Reshaping a minibinder against a Rho-binding antiterminator

The starting design is a helical minibinder of 63 residues, modelled against a Rho-binding antiterminator from Cytophagales. Every structure and every effect on binding described here comes from computation, not experiment.

Target sequence: MSTDYTPIDCHFYDLLEAAATLRRRVDLQYFNDLRQLCLASGVIDTLLVRDKVEYMRLKSGEEIRLDHIIRLDDTPAPAYADFPDFSLGC

Starting binder sequence: NNSKISPKKQEEIFNQLIKWFERQVKEGQPRDAFEIIENVLKQNGFSPEFYEKVESELEKILA

This is the structural model for those sequences.
């Protein structure tokens, strides 16, 4: 997979970590490796690092690069602050 | 055209996509950003007219 990971904003990371620690359900908007919008809902199993790339693993087993996350619930990642809320996506 | 999205909301989406894209050209990955926008427009069933309007503006910004 790509080696061009960009670390996300530390405050946004803390929001993801808090949600994972609390085991609460979250709604996520992210783009996949084909740059398609995806929607997911579930509980975050863990945050992990592999080859200096940070991932989120959902209880479903799905793994999402943290730098591909557009929005956590109603909070956009800072890199996507201007990006529209596409609740209609994949 | 997407009948579930009002004209006001469509204009808002247009302006947001353009603003986000302009930032990607300046500070990010414009090629990846272009592809993301194309994908979300196709995935959300926007009219061909809206798709062409957005794409035309993106190409203008890249020029």
């Amino acid at each position: 997979m790509s080696t061009d990971y960009t670390p996300i904003d530390c405050h946004f990371y803390d929001l993801l970590e808090a949600a994972a620690t609390l085991r609460r359900r979250v709604d996520l908007q992210y783009f996949n490796d084909l740059r398609q919008l995806c929607l997911a809902s579930g509980v975050i199993d863990t945050l992990l690092v592999r080859d200096k790339v940070e991932y989120m693993r959902l209880k479903s087993g799905e793994e999402i690069r943290l730098d591909h996350i557009i929005r956590l619930d109603d909070t956009p990642a800072p890199a996507y602050a201007d990006f529209p809320d596409f609740s209609l996506g994949c | 055209n997407n009948s579930k999205i009002s004209p006001k909301k469509q204009e808002e989406i247009f302006n947001q996509l353009i603003k986000w894209f302009e930032r990607q050209v300046k500070e990010g990955q414009p090629r990846d950003a272009f592809e993301i926008i194309e994908n979300v427009l196709k995935q959300n069933g926007f009219s061909p007219e809206f798709y062409e309007k957005v794409e035309s503006e993106l190409e203008k910004i890249l020029a």

The binder lays two helices against the target. Helix 1 follows a target loop from Ala79 to Phe86, covering it with Ile13, Gln16, Leu17 and Trp20, while the binder's Lys19 and Arg23 form salt bridges with target Asp82. Helix 2 reaches the strand region around target Arg35 and Leu37. Each mutant makes substitutions in the running best, which at first is this starting binder.

Problem: What is the predicted verdict on Ile13Leu, Gln43Tyr and Phe46Asn together?

Solution: Strongly detrimental. The binder's Ile13 and Phe46 originally rest against target Phe86, and Gln43 hydrogen-bonds to the backbone of target Leu37. The mutant cannot be placed reliably, so disruption of these contacts is only a plausible explanation.

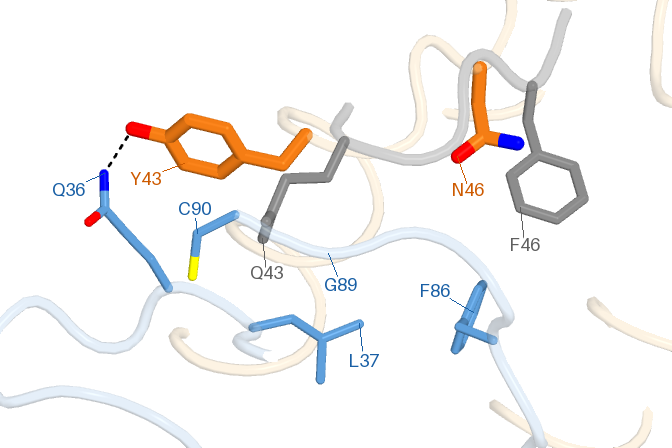
Gln43Tyr and Phe46Asn near target Leu37 and Phe86, with old side chains in gray, new ones in orange and target residues in blue. The close-ups each come from a single predicted structure, whose polar contacts are dashed; the text follows the consensus of the predictions, so the two can differ.

Problem: Arg23Leu, Asp32Val and Phe46Leu would impair recognition of the target. True?

Solution: Not true; predicted recognition holds steady, and the starting design stays. Leu23 gives up contacts with target Ala79 and Asp82, and Leu46 leaves target Phe86. Val32 still touches target Arg35 but cannot form a salt bridge, and binder Ile36 loses touch with that arginine. These contacts seem dispensable, unless something offsets their loss.

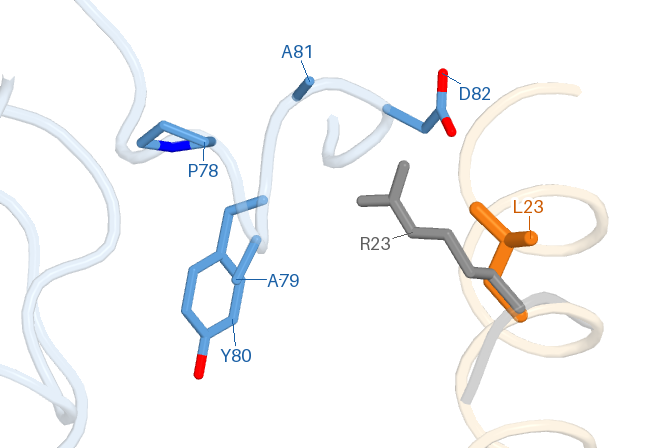
Arg23Leu beside target Ala79 and Asp82.

Problem: Is the combination of Lys19Tyr, Glu35Tyr and Gln43Asp expected to enhance or reduce affinity?

Solution: It is expected to reduce it sharply. The substitutions remove the charges that pair with target Asp82 and Arg35, along with the amide that bonds to target Leu37. No dependable bound arrangement emerges, so the new contacts are unknown.

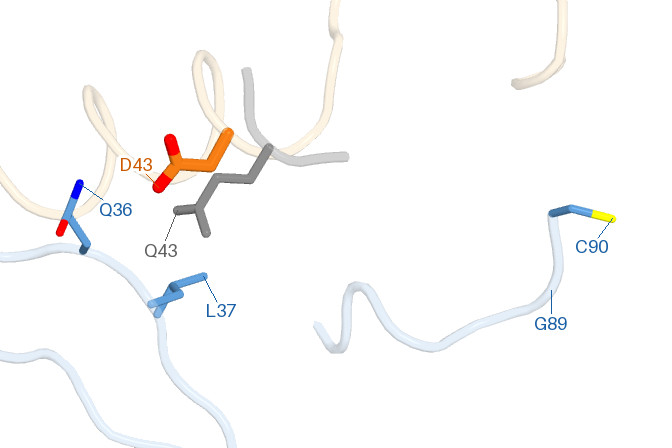
Gln43Asp beside target Gln36 and Leu37.

Problem: If the binder carried Ile5Met and Arg23Ala, would its binding get stronger?

Solution: No, predicted binding stays about the same, and neither substitution is kept. Binder loop position 5 has no lasting target contact either way. Ala23 loses the hydrogen bond to target Ala79 and the salt bridge to Asp82, again suggesting that the binder can spare Arg23.

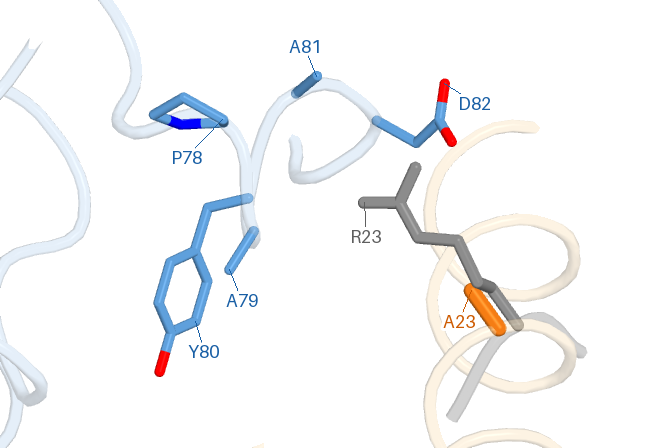
Arg23Ala with the target stretch from Pro78 to Asp82.

Problem: What is the verdict on Lys19Arg with Trp20Phe?

Solution: Detrimental, by prediction. On helix 1, Arg19 touches target Asp82 without the earlier salt bridge. Phe20 still lies against target Tyr80, Asp82 and Phe83, but lacks the ring NH with which tryptophan bonds to the Ala79 backbone. Either missing polar interaction could explain the decline.

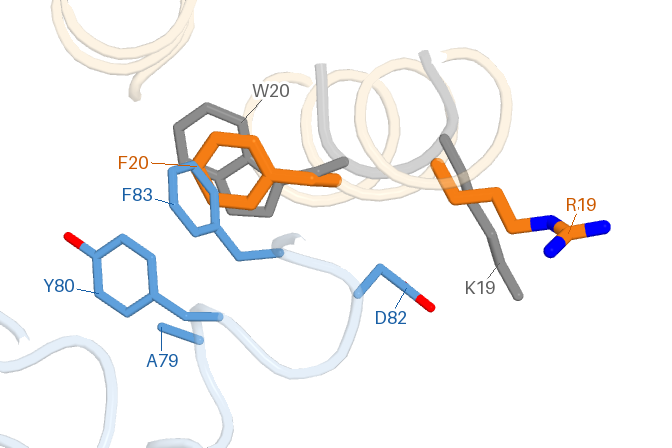
Trp20Phe and Lys19Arg among target Ala79, Tyr80, Asp82 and Phe83.

Problem: Arg23Leu with Asn39Gln would impair recognition. True?

Solution: True, modelled recognition suffers. On helix 2, Asn39 hydrogen-bonds to the backbone of target Leu34 and Arg35, whereas the longer Gln39 only grazes Arg35. Leu23 merely brushes target Ala79. Since earlier mutants tolerate losing Arg23, a misplaced amide at 39 is the likelier cause.

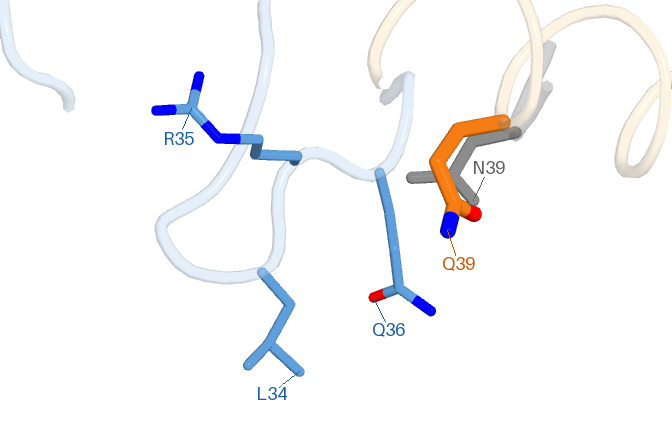
Asn39Gln beside target Leu34, Arg35 and Gln36.

Problem: Are Lys26Arg, Glu35Leu and Ile36Met together expected to raise or lower affinity?

Solution: They are expected to raise it, and all three enter the running best. Leu35 trades a salt bridge for plain packing against target Arg35. Met36 keeps contact with target Phe31 and Arg35 but leaves Phe83, while binder position 26 stays out of contact. Nonpolar side chains may suit the hydrocarbon stem of target Arg35, though no single substitution can take the credit.

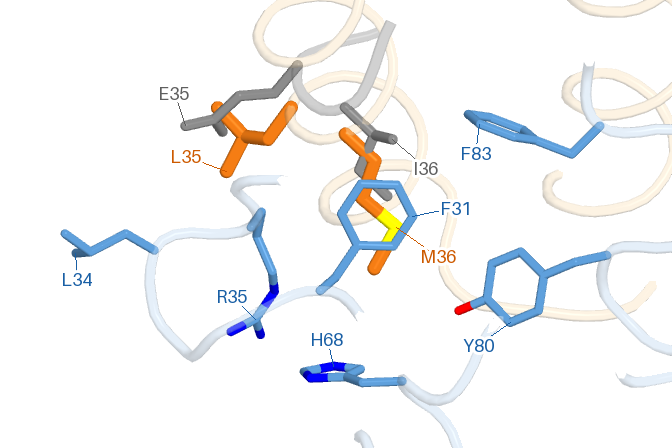
Ile36Met and Glu35Leu near target Phe31, Arg35 and Phe83.

Problem: Would Ile13Ala and Leu35Met make the new running best bind more strongly?

Solution: No, it is predicted to weaken. Ala13 still meets target Pro84 but no longer reaches Phe86. Met35 lies against target Arg35 as leucine does, and binder Gln43 gains contact with target Gln36. Thinner hydrophobic cover over target Phe86 is a reasonable suspect.

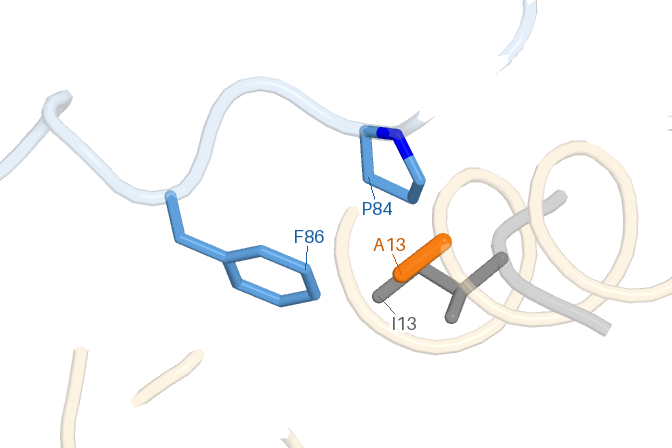
Ile13Ala facing target Pro84 and Phe86.

Problem: What is the verdict on Glu22Arg with Asn44Gln?

Solution: Beneficial in the model, and both are carried forward. On helix 2, Asn44 touches only target Phe86. Gln44 keeps that contact, meets target Leu88 and hydrogen-bonds to its backbone, so the extra reach plausibly helps. Binder position 22 makes no consistent contact before or after, although its charge reversal could contribute.

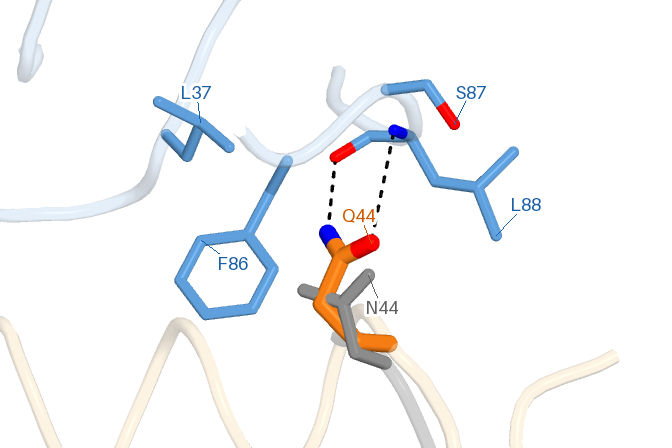
Asn44Gln beside target Phe86 and Leu88.

Problem: Leu17Val with Gln44Tyr would impair recognition. True?

Solution: True, recognition is predicted to decline. Binder Leu17 now touches target Phe83 and Pro84, and the shorter valine keeps only Pro84. Tyr44 contacts target Leu37, Phe86 and Cys90 and bonds to the Phe86 backbone, but abandons Leu88. The new contacts apparently do not repay the losses.

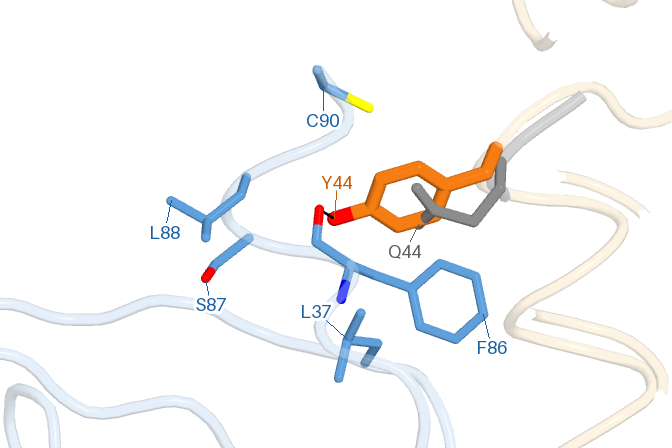
Gln44Tyr among target Leu37, Phe86, Leu88 and Cys90.

Problem: Should we expect Leu17Tyr, Gln29Leu and Val40Gly to enhance or reduce affinity?

Solution: A large reduction is expected. In the running best, Val40 nestles among target Phe31, Leu37, Phe83 and Phe86, Leu17 adjoins that patch, and loop residue Gln29 bonds to the backbone of target Asp4. The mutant has no trustworthy placement. Glycine could hollow out the patch and loosen helix 2, but the other substitutions may also hurt.

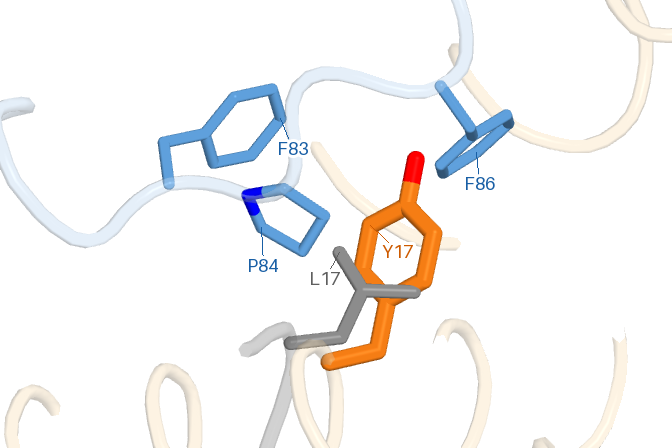
Leu17Tyr near target Phe83, Pro84 and Phe86.

Problem: With Trp20Ala, Gln29Arg and Leu35Ile, would binding get stronger?

Solution: No, predicted binding becomes far weaker. Alanine cannot replace the tryptophan's hydrogen bond to target Ala79 or its broad contact with Tyr80, Asp82 and Phe83. That is a likely cause, but the contacts with target Asp4 and Arg35 may change too, and the complex is too uncertain to tell.

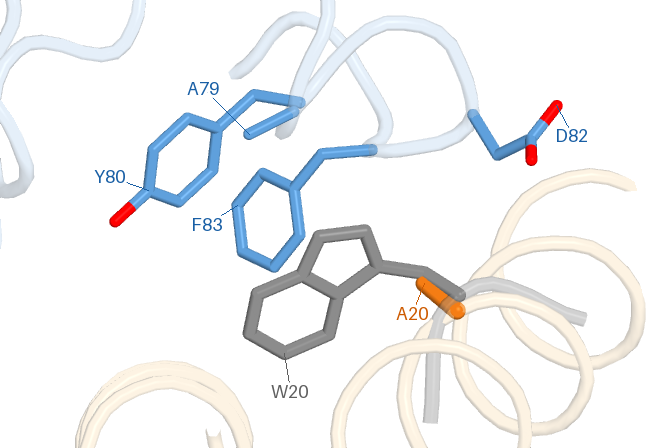
Trp20Ala, overlaid on the earlier design's pose, near target Ala79, Tyr80 and Phe83.

Problem: What is the verdict on Leu17Trp with Met36Tyr?

Solution: Detrimental, as computed. Trp17 adds target Phe86 to its contacts, and Tyr36 retains target Phe31 and Arg35. Elsewhere, binder Asp32 and Asn39 lose packing against target Arg35 and Gln36 respectively, and binder Arg23 moves a hydrogen bond from target Pro78 to Ala81. The larger rings may nudge the interface out of fit.

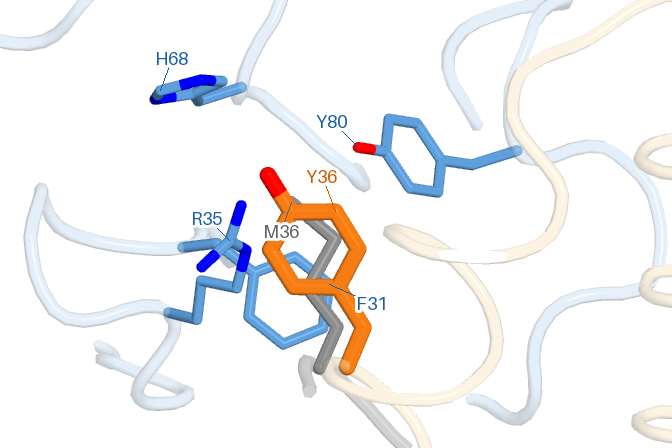
Met36Tyr near target Phe31, Arg35, His68 and Tyr80.

Problem: Asn15Gln with Met36Ile would impair recognition. True?

Solution: True, according to the prediction. Restoring isoleucine regains contact with target Phe83, but binder Val40 loses target Phe31, and binder Asp32 packs no longer against target Arg35, though it also escapes the like-charged target Asp4. Binder position 15 stays off the interface, which hints that flexible methionine at 36 seats helix 2 better.

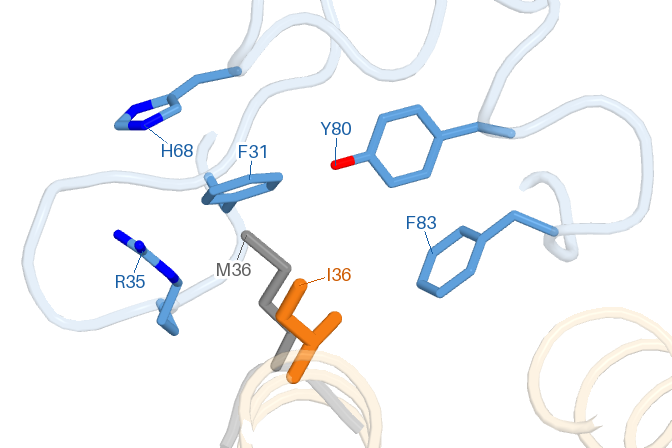
Met36Ile among target Phe31, Arg35 and Phe83.

Problem: Is Gln16Trp with Gln24Leu expected to be affinity-enhancing or affinity-reducing?

Solution: It is expected to be severely reducing. On helix 1, Gln16 rests on target Pro84 and Gln24 only skims target Ala79. The mutant finds no convincing position on the target, and those modest contacts do not explain so large an effect.

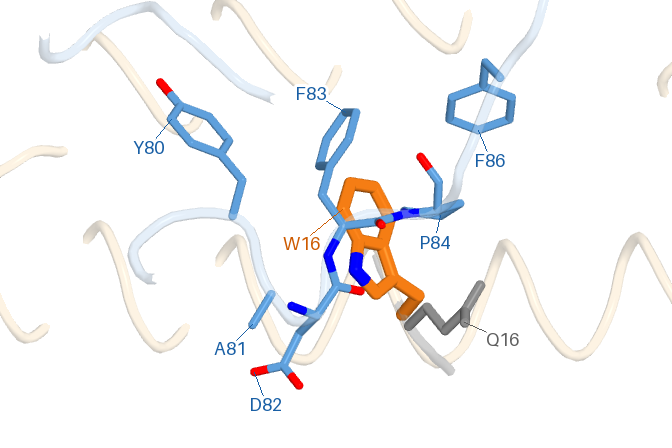
Gln16Trp, superimposed on the earlier design's pose, near target Asp82, Phe83 and Pro84.

Problem: If the binder carried Gln29Arg and Asn39Glu, would it bind more tightly?

Solution: No, modelled binding weakens. Arg29 switches its hydrogen bond from target Asp4 to Thr6. Glu39 stays against target Arg35 and Gln36 but loses the backbone bonds, plausibly because a carboxylate has no hydrogen to donate. Binder Asp32 and Val40 also lose some packing. As with glutamine earlier, the result points toward asparagine at 39.

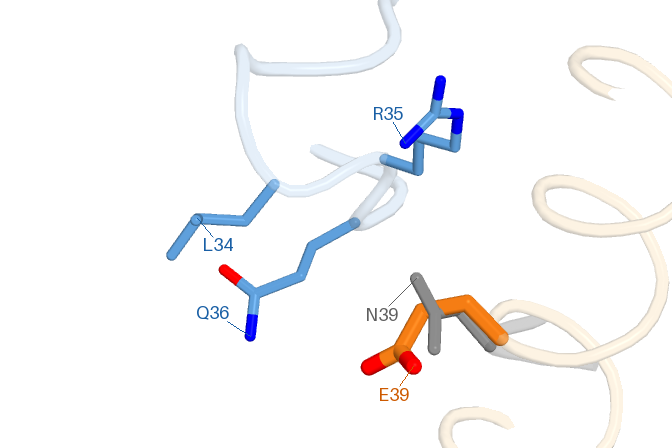
Asn39Glu facing target Leu34, Arg35 and Gln36.

Problem: What is the verdict on Lys19Arg, Arg31Glu and Met36Ile?

Solution: The predicted effect is detrimental. This time Arg19 keeps the salt bridge to target Asp82, and binder position 31 has no stable contact either way. Ile36 again reaches target Phe83, while binder Val40 loses it and Gln44 loses its bond to target Leu88. This fits a preference for Met36 without isolating it.

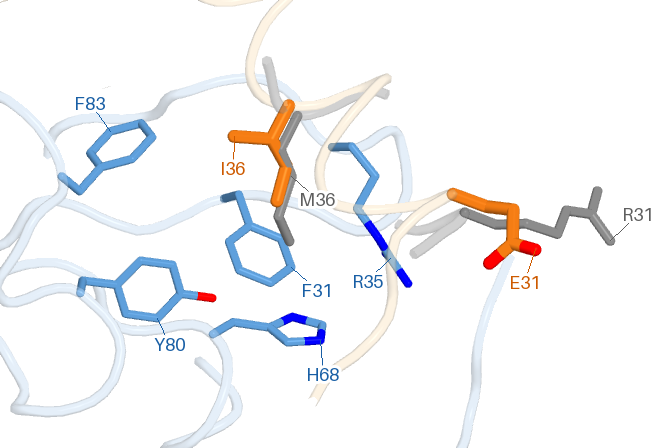
Met36Ile and Arg31Glu with target Phe31, Arg35 and Phe83.

Problem: Gln29Lys with Glu55Val would impair recognition. True?

Solution: Not true; predicted recognition improves, and both substitutions are kept. Lys29 exchanges the contacts with target Asp4 for a hydrogen bond to Thr6. Position 55, on binder helix 3, engages the target in neither form. Both changes make the binder more positive, which may suit the site's acidic residues, but the contacts alone do not settle the cause.

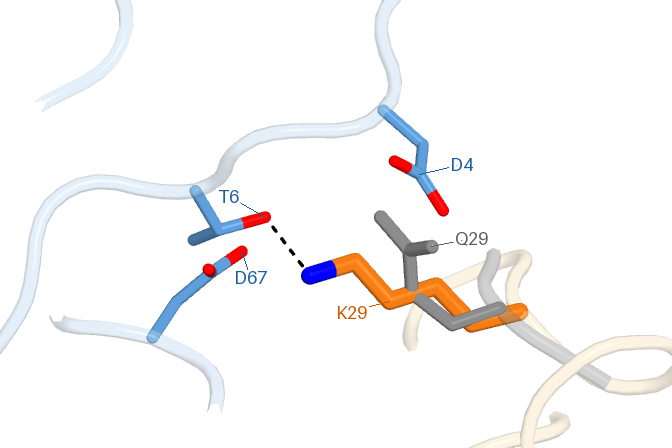
Gln29Lys near target Asp4, Thr6 and Asp67.

That mutant is the best design overall, with predicted binding far better than at the start. It carries Glu22Arg, Lys26Arg, Gln29Lys, Glu35Leu, Ile36Met, Asn44Gln and Glu55Val.

Final binder sequence: NNSKISPKKQEEIFNQLIKWFRRQVREGKPRDAFLMIENVLKQQGFSPEFYEKVVSELEKILA

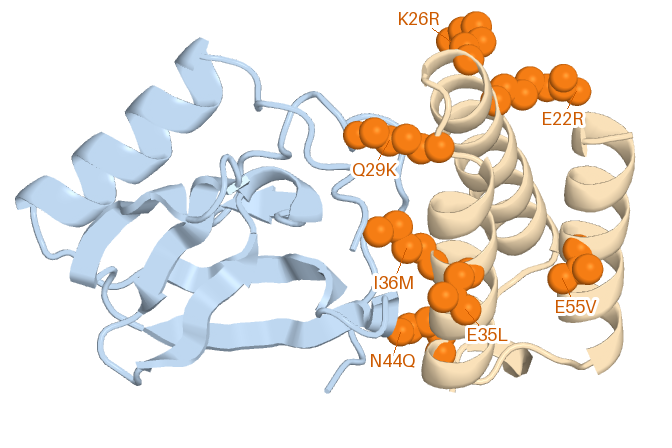
The whole final complex, with the target in pale blue, the binder in pale orange and side chains that differ from the start as orange spheres.

So what does this target want? The substitutions always come in groups, so each preference is an inference. The predictions favor closely fitted nonpolar cover for target Phe31, Leu37, Phe83, Pro84 and Phe86, supplied by the binder's Ile13, Leu17, Met36 and Val40, with Leu35 alongside target Arg35.

They also favor side chains of just the length and chemistry to hydrogen-bond with the target backbone: binder Trp20 to Ala79, Asn39 to Leu34 and Arg35, Gln43 to Leu37, and Gln44 to Leu88. Binder lysines at 19 and 29 serve target Asp82 and Thr6, while Arg23 appears replaceable.

The predictions argue against shrinking binder positions 13, 17, 20 or 40, introducing large rings at 16, 17, 36, 43 or 44, and lengthening or charging Asn39.